The target is a cupin domain-containing protein from Betaproteobacteria: MWNVNVVRIYTGADNRSYFEELRLPMNEIVQGDRVSERSAPIPTSNMLFRENPLGRSEEYHTPKQRQFVITIAGAVEITCAGGRRVFGPGDVLFAEDVTGEGHSNRELHGPRRSLIIQVPPDFDIRRYTEPRGKS

The starting nanobody (numbered sequentially, not by an antibody scheme): EVQLVESGGGLVQPGGSLTLSCAASGSTSSISVMAWYRQAPGKKRELVADIYRNIVIDYMDSVKGRFTISRDNAKNSVYLQMNSLRAEDTAVYYCAAVLRTRDIDDMDYWGQGTLVTVSS

Backbone model:
Amino acid sequence: MWNVNVVRIYTGADNRSYFEELRLPMNEIVQGDRVSERSAPIPTSNMLFRENPLGRSEEYHTPKQRQFVITIAGAVEITCAGGRRVFGPGDVLFAEDVTGEGHSNRELHGPRRSLIIQVPPDFDIRRYTEPRGKS
Amino acid sequence: EVQLVESGGGLVQPGGSLTLSCAASGSTSSISVMAWYRQAPGKKRELVADIYRNIVIDYMDSVKGRFTISRDNAKNSVYLQMNSLRAEDTAVYYCAAVLRTRDIDDMDYWGQGTLVTVSS
Repeated sequence: MWNVNVVRIYTGADNRSYFEELRLPMNEIVQGDRVSERSAPIPTSNMLFRENPLGRSEEYHTPKQRQFVITIAGAVEITCAGGRRVFGPGDVLFAEDVTGEGHSNRELHGPRRSLIIQVPPDFDIRRYTEPRGKS
Repeated sequence: EVQLVESGGGLVQPGGSLTLSCAASGSTSSISVMAWYRQAPGKKRELVADIYRNIVIDYMDSVKGRFTISRDNAKNSVYLQMNSLRAEDTAVYYCAAVLRTRDIDDMDYWGQGTLVTVSS
């Protein structure tokens, strides 16, 4: 069974950013002889594609709005109070650290191409995911 | 499960060179970042260098220009070329690896270590 891992970055009580590891449950769907796996539908507001050239680094910043960032090509190192993580092709970030210290980016391999999917104001990722836990 | 096996440690004189090797085996497809750490007697274990695929992330300051990390993804192997060795480089060197998107400062797998001694 395919499990979609989502790394969430959020603002903690100390106004610094932290990571949380989430899993998007997949459900088997049977239609006659056909079997597939799907997540529950996730409400979205806008979608856009973005390219970041190699060699760009961003100082600490916050995203303007809550959004999924799905890496299509390239790789970025994201650093915050909660640690450092690398996102490459197929990795899913949900960025909602819209206040506080935020996080920084260092482009490791580029150009980086991403699909950005924004969510409605009342969106709560916890309704669609479960904790993955540390292994 | 992933196993990491280091080799190449030994005794060298100051100014000498060594190449450390680390071979990963087992379920290696989800490994993203590999690294070399070292631990000298009485000291905390410290990151020497890390690498994502064939792209170096960082070197510790004291080894920049002297050590080179490299990786052969087809062989699931990572290497540390150590040149201009100094007494303070004496330590047990550990290979480490982390799974995709996990904290690269909290490695998921560790090797047993290989001893490097630099003394005249």

Every structure and outcome here reflects a computed view of the interface, not a lab measurement.

The first design made the edit R102W in the binder's CDR3. R102 formed a salt bridge with target E21 and sat close to the like charge of target R132. Under R102W, predicted affinity for the target fell sharply. The variant could not be placed on the target with confidence, so there were no new contacts to read. Tryptophan removed the possible repulsion along with the salt bridge, and the bridge may have been worth more.

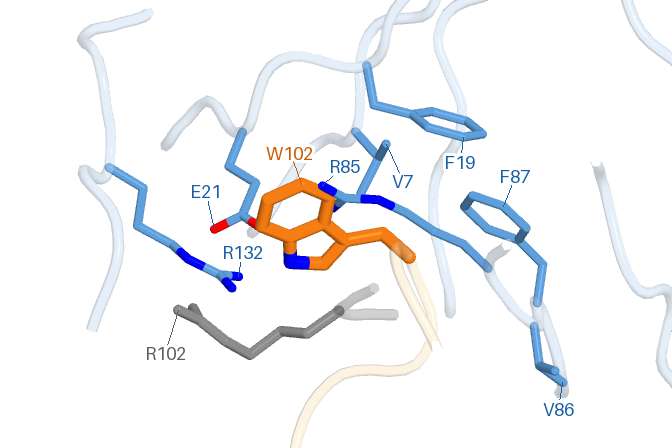
R102W laid onto the earlier design's pose, with the old side chain in gray, the new one in orange and target residues, including E21 and R132, in blue. Only one of the repeated predictions is pictured each time, with dashes for its possible hydrogen bonds; the text goes by what most predictions agree on, which may be fewer bonds.

Y52V changed a CDR2 tyrosine that rested against target A75 and V86. This binder was predicted to underperform the current lead, still the starting sequence, by a wide margin. No reliable bound arrangement emerged. Valine is hydrophobic but short, and probably could not reach across the patch the ring had covered.

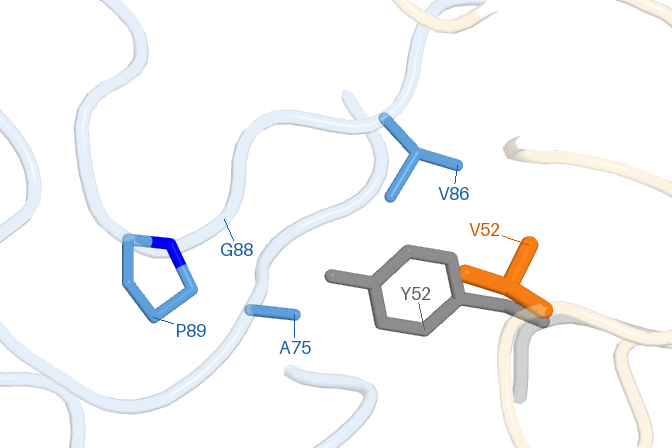
Y52V overlaid on the earlier pose, beside target A75, V86, G88 and P89.

Y52L replaced the same ring over target A75 and V86 with leucine. Its modelled binding was much weaker than that of the current lead, and its position on the target was uncertain. Leucine reaches further than valine, so hydrophobicity and a little more length were apparently not enough. The flat aromatic shape may have mattered.

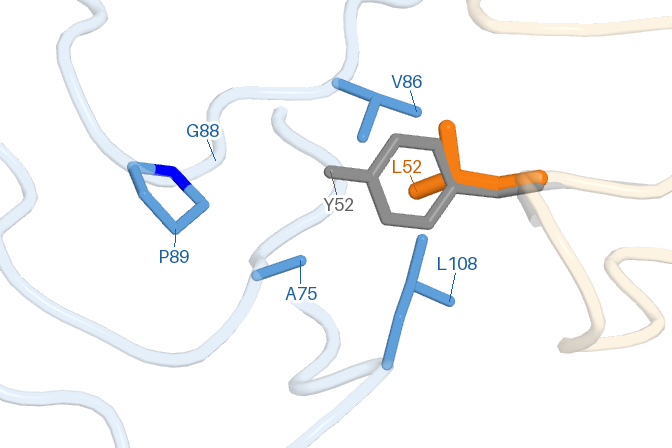
Y52L overlaid on the earlier pose, with target A75, V86 and L108.

R102N put a small, neutral amide in place of the CDR3 arginine paired with target E21. In silico, affinity declined steeply relative to the current lead. The prediction gave no dependable complex. Asparagine can hydrogen bond, but it lacks the length and charge that the glutamate likely called for.

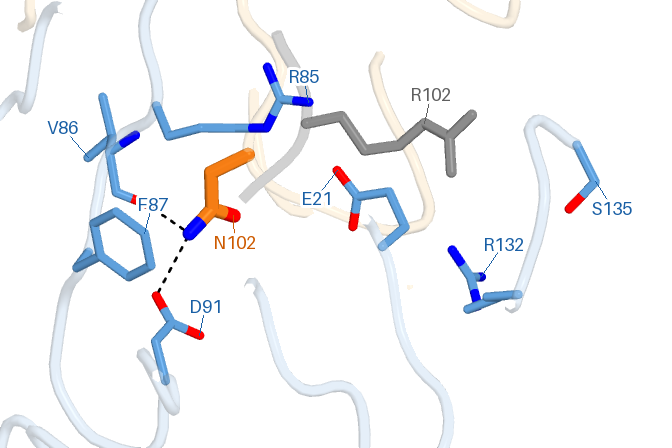
R102N among target residues including E21, R85 and R132.

R102Y offered target E21 a tyrosine in place of its salt-bridge partner. When it was introduced into the current lead, predicted binding was greatly weakened, and the binder again had no trustworthy placement. Tryptophan, asparagine and tyrosine differ widely in size and polarity, which pointed to the missing positive charge as the common problem.

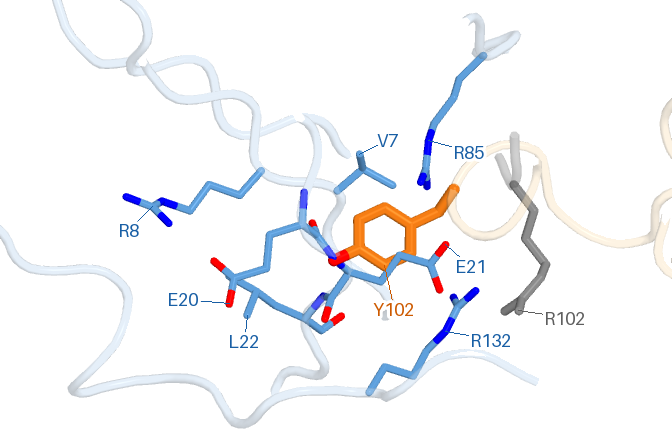
R102Y set onto the earlier pose, near target V7, E21, R85 and R132.

V33I lengthened a CDR1 valine that only grazed target V86. With this edit, computed affinity went down a long way. The bound geometry was unresolved, and so light a contact did not explain so large a loss. The extra methyl group may have crowded neighbouring binder residues.

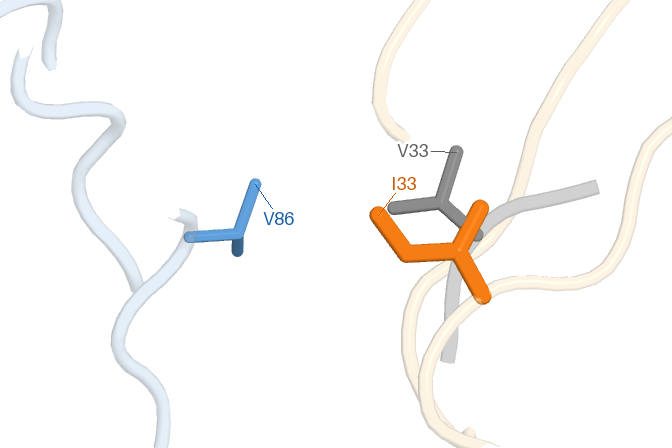
V33I next to target V86.

I104M altered a CDR3 residue that lay against target R84 and V86 and shared a backbone-to-backbone hydrogen bond with R84. In the prediction, this binder fell far short of the current lead and found no well-defined seat on the target. Methionine has the same backbone groups, so the likely difference was shape: stiff, beta-branched isoleucine may have held the loop against the target strand better than a flexible chain could.

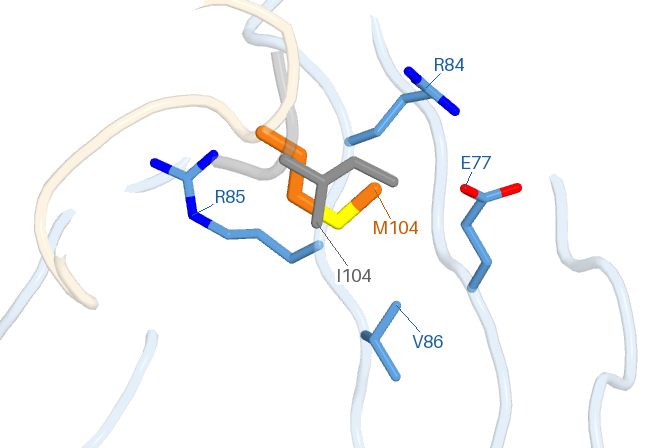
I104M with target E77, R84, R85 and V86.

D105T exchanged a CDR3 aspartate, salt-bridged to target R84, for threonine. The variant's predicted binding was stronger than that of the current lead. T105 nestled against R84, and binder R102 gained close packing with target E21. In the starting design, binder D50 and D58 also paired with R84, so another acid there may have added little while being costly to strip of water. D105T was carried forward.

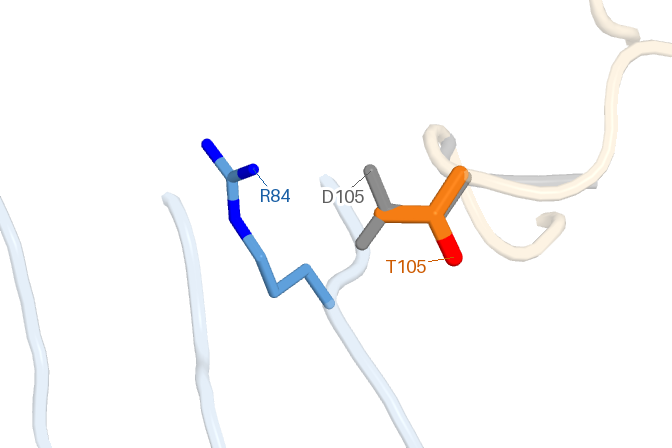
D105T beside target R84.

L99Y changed a CDR3 leucine that had no consistent contact with the target. In silico, affinity improved over the current lead. Y99 leaned on target S135, and the neighbouring binder R100 gained a backbone hydrogen bond to target R132. The longer side chain seemed to extend the interface to the target's C-terminal stretch. The current lead became L99Y+D105T.

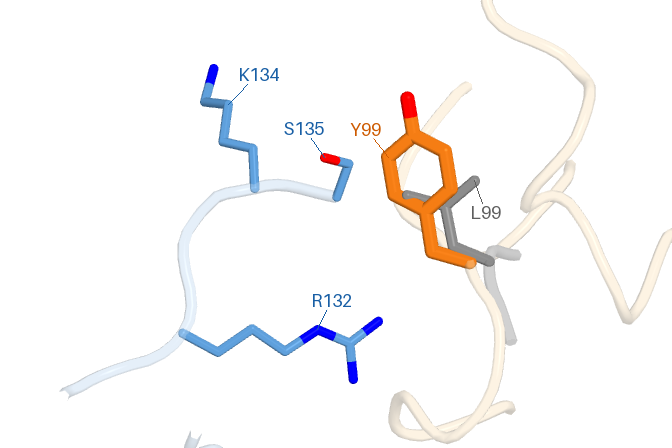
L99Y with target R132, K134 and S135.

T101G removed a CDR3 side chain. In the current lead, T101 sat against target F87 and D91, hydrogen bonded to target R132 and made a backbone hydrogen bond to target R85. Under T101G, expected affinity dropped heavily. Glycine kept only the bond to R85. Binder Y52 picked up packing and a hydrogen bond at the backbone of target G88, but these apparently did not make up for the lost threonine contacts and a probably looser loop.

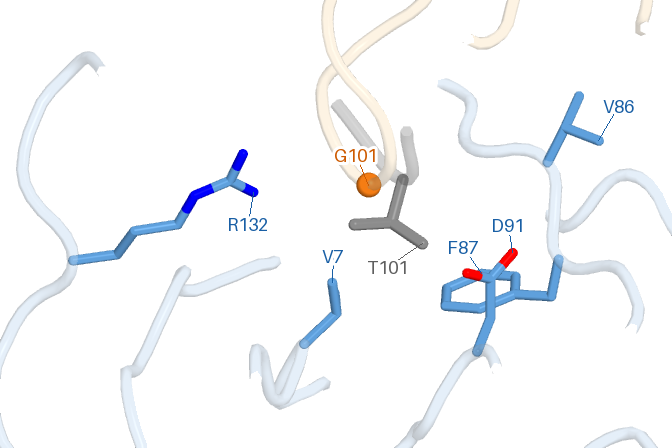
T101G facing target V7, V86, F87, D91 and R132.

V33A shortened the CDR1 valine that brushed target V86. The binder was computed to do far worse than the current lead, with no convincing docked structure. Since both a larger and a smaller side chain fared badly, valine probably filled a closely fitted space supporting the binding loops, though the target contacts alone could not show this.

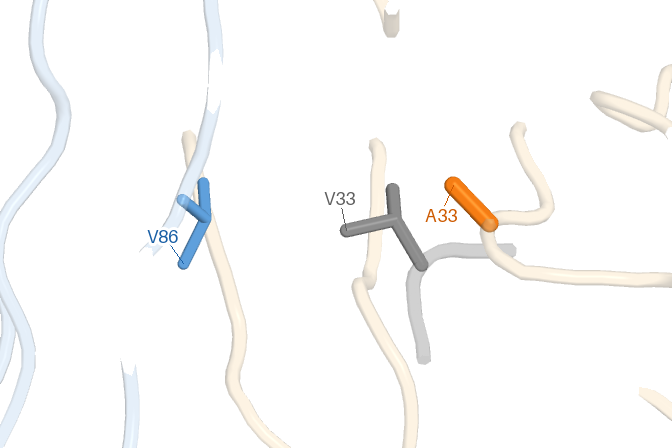
V33A next to target V86.

D103S replaced a CDR3 aspartate that, in the current lead, hydrogen bonded to the backbone of target R84. Modelled binding for this variant was far weaker than the lead's. Serine only skimmed target R84 and R85, and binder R100 and T101 both lost their hydrogen bonds to target R132. That suggested the aspartate had helped position the surrounding loop as well as making its own contact.

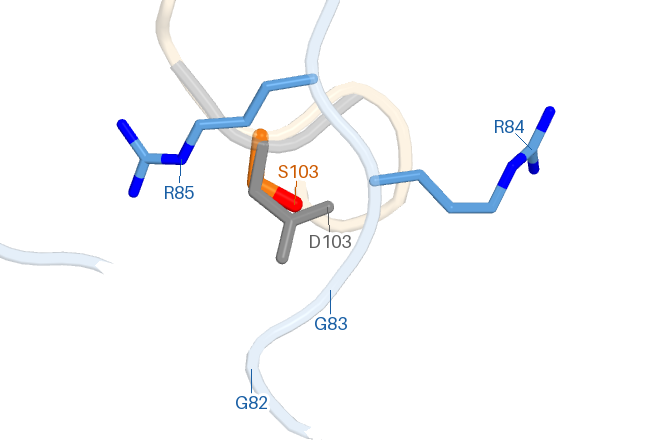
D103S alongside target G82, G83, R84 and R85.

Y52K put lysine where the CDR2 ring covered target A75 and V86. In silico, affinity declined severely relative to the current lead, and the complex could not be modelled reliably. A flexible, charged chain was likely a poor match for a nonpolar patch. Like valine and leucine, it also lacked tyrosine's broad face.

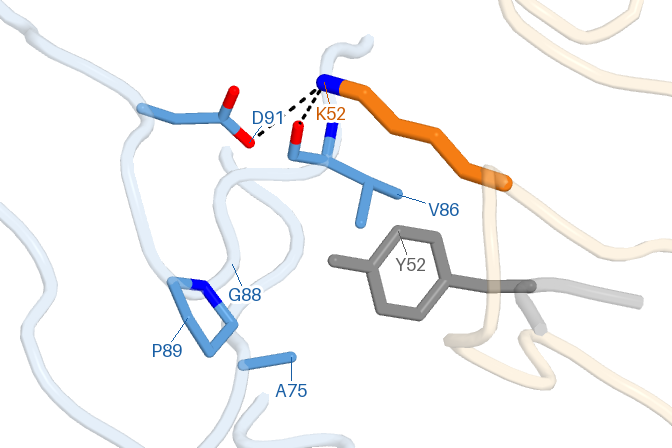
Y52K near target A75, V86 and D91.

S30P changed a CDR1 serine with no lasting target contact. When it was added to the current lead, predicted binding was badly weakened, and no clear binding mode remained. Contacts did not account for this. Proline restricts the backbone and removes an amide hydrogen, so it may have distorted CDR1.

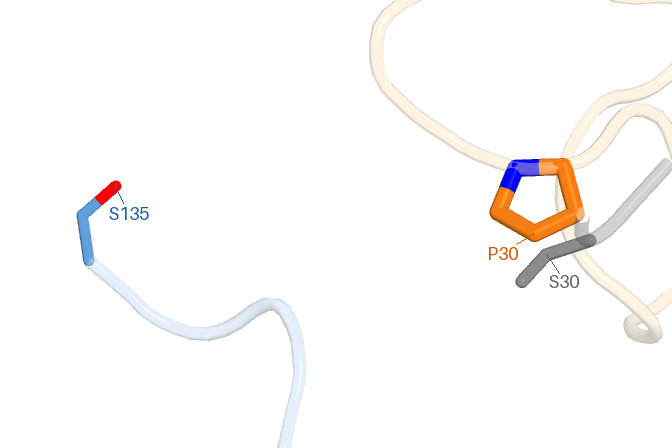
S30P shown with target S135.

T101S took a methyl group from the CDR3 threonine that touched target F87 and D91 and hydrogen bonded with target R85 and R132. Under this edit, predicted affinity went down, though less drastically than with glycine. Serine retained the backbone bond to R85 and the packing with F87, but not the D91 and R132 contacts. Binder R100 also lost its bond to target R132, while binder D103 and T105 lost their hold on target R84. The methyl group plausibly helped seat the whole loop.

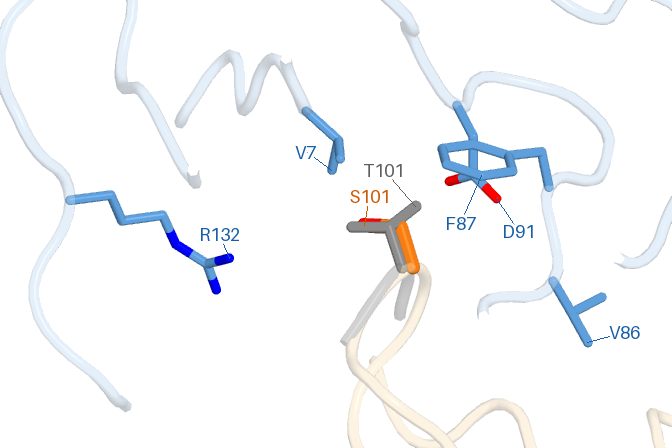
T101S facing target V7, V86, F87, D91 and R132.

T105D returned aspartate to the CDR3 position where threonine lay against target R84, this time with Y99 present. The binder was predicted to trail the current lead by a large margin. The salt bridge with R84 came back, but binder R100 and T101 lost their hydrogen bonds to target R132, and binder D103 lost its bond to the R84 backbone. Threonine therefore seemed to permit a loop arrangement worth more than the ion pair.

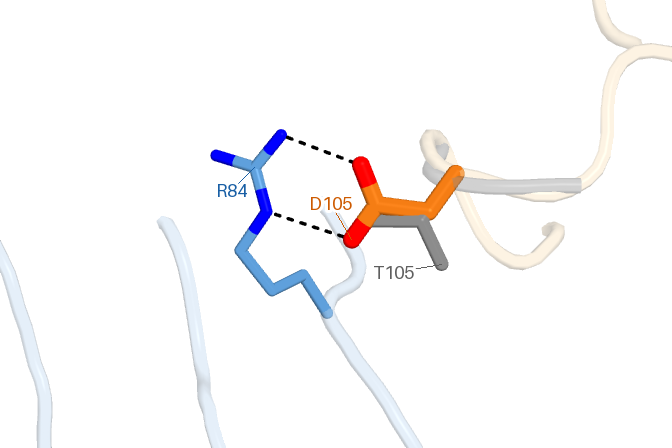
T105D beside target R84.

D103I swapped the CDR3 aspartate bonded to the backbone of target R84 for a branched hydrophobic residue. In silico, affinity sank far below that of the current lead, and the binder's placement was too uncertain to interpret. Isoleucine's side chain cannot hydrogen bond. Taken with the serine result, this suggested that the position needed both polarity and enough reach, and perhaps the charge itself.

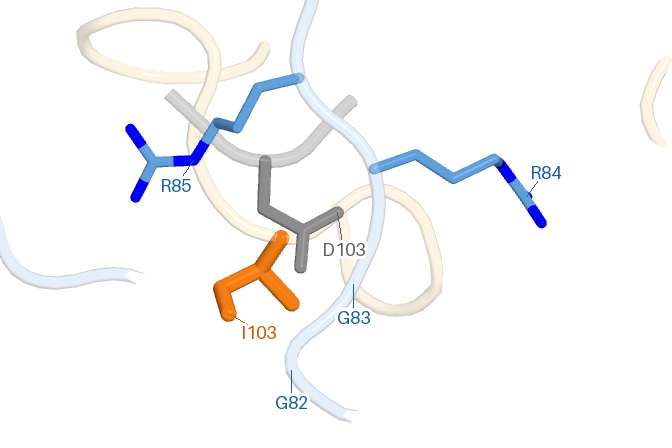
D103I alongside target G82, G83, R84 and R85.

The best design overall was L99Y+D105T, which had a confidently modelled interface and was predicted to bind far better than the start: EVQLVESGGGLVQPGGSLTLSCAASGSTSSISVMAWYRQAPGKKRELVADIYRNIVIDYMDSVKGRFTISRDNAKNSVYLQMNSLRAEDTAVYYCAAVYRTRDITDMDYWGQGTLVTVSS

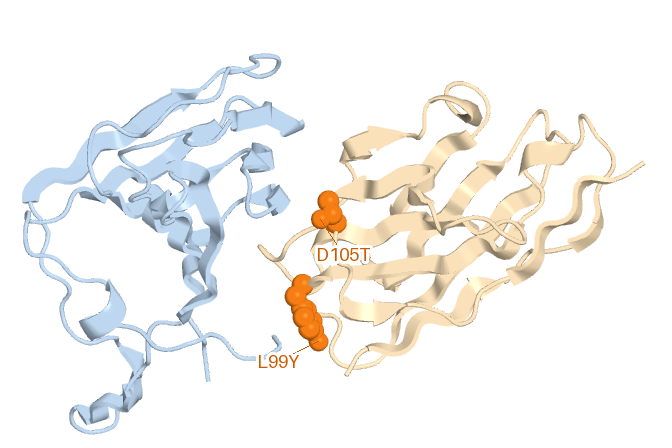
The whole final complex, with the target in pale blue, the binder in pale orange and the side chains of L99Y+D105T as orange spheres.

For this target, the predictions favored a CDR3 fitted closely along the strand from target R84 to F87. On the binder, that meant aspartate at 103 to bond with the target backbone, isoleucine at 104 against target R84 and V86, and threonine at 101 to combine packing with hydrogen bonding. They preferred neutral threonine to aspartate at binder 105, and tyrosine to leucine at binder 99, where it reached target S135. A long, positive side chain at binder 102 suited target E21, and in CDR2 the aromatic Y52 suited target A75 and V86.

Other binder residues contributed to the final interface but were never varied. R100 paired with target D91, D58 paired with target R84 and R106, and I55 and I57 covered target L108.

The predictions argued against neutral replacements for binder R102, aliphatic or lysine replacements for Y52, trimming T101, and serine or isoleucine at 103. Even the mild-looking I104M, V33I and V33A were heavily disfavored, as was proline at binder 30. They favored leaving CDR1 as it was and preserving the CDR3 hydrogen-bond network, even at the price of a salt bridge to target R84.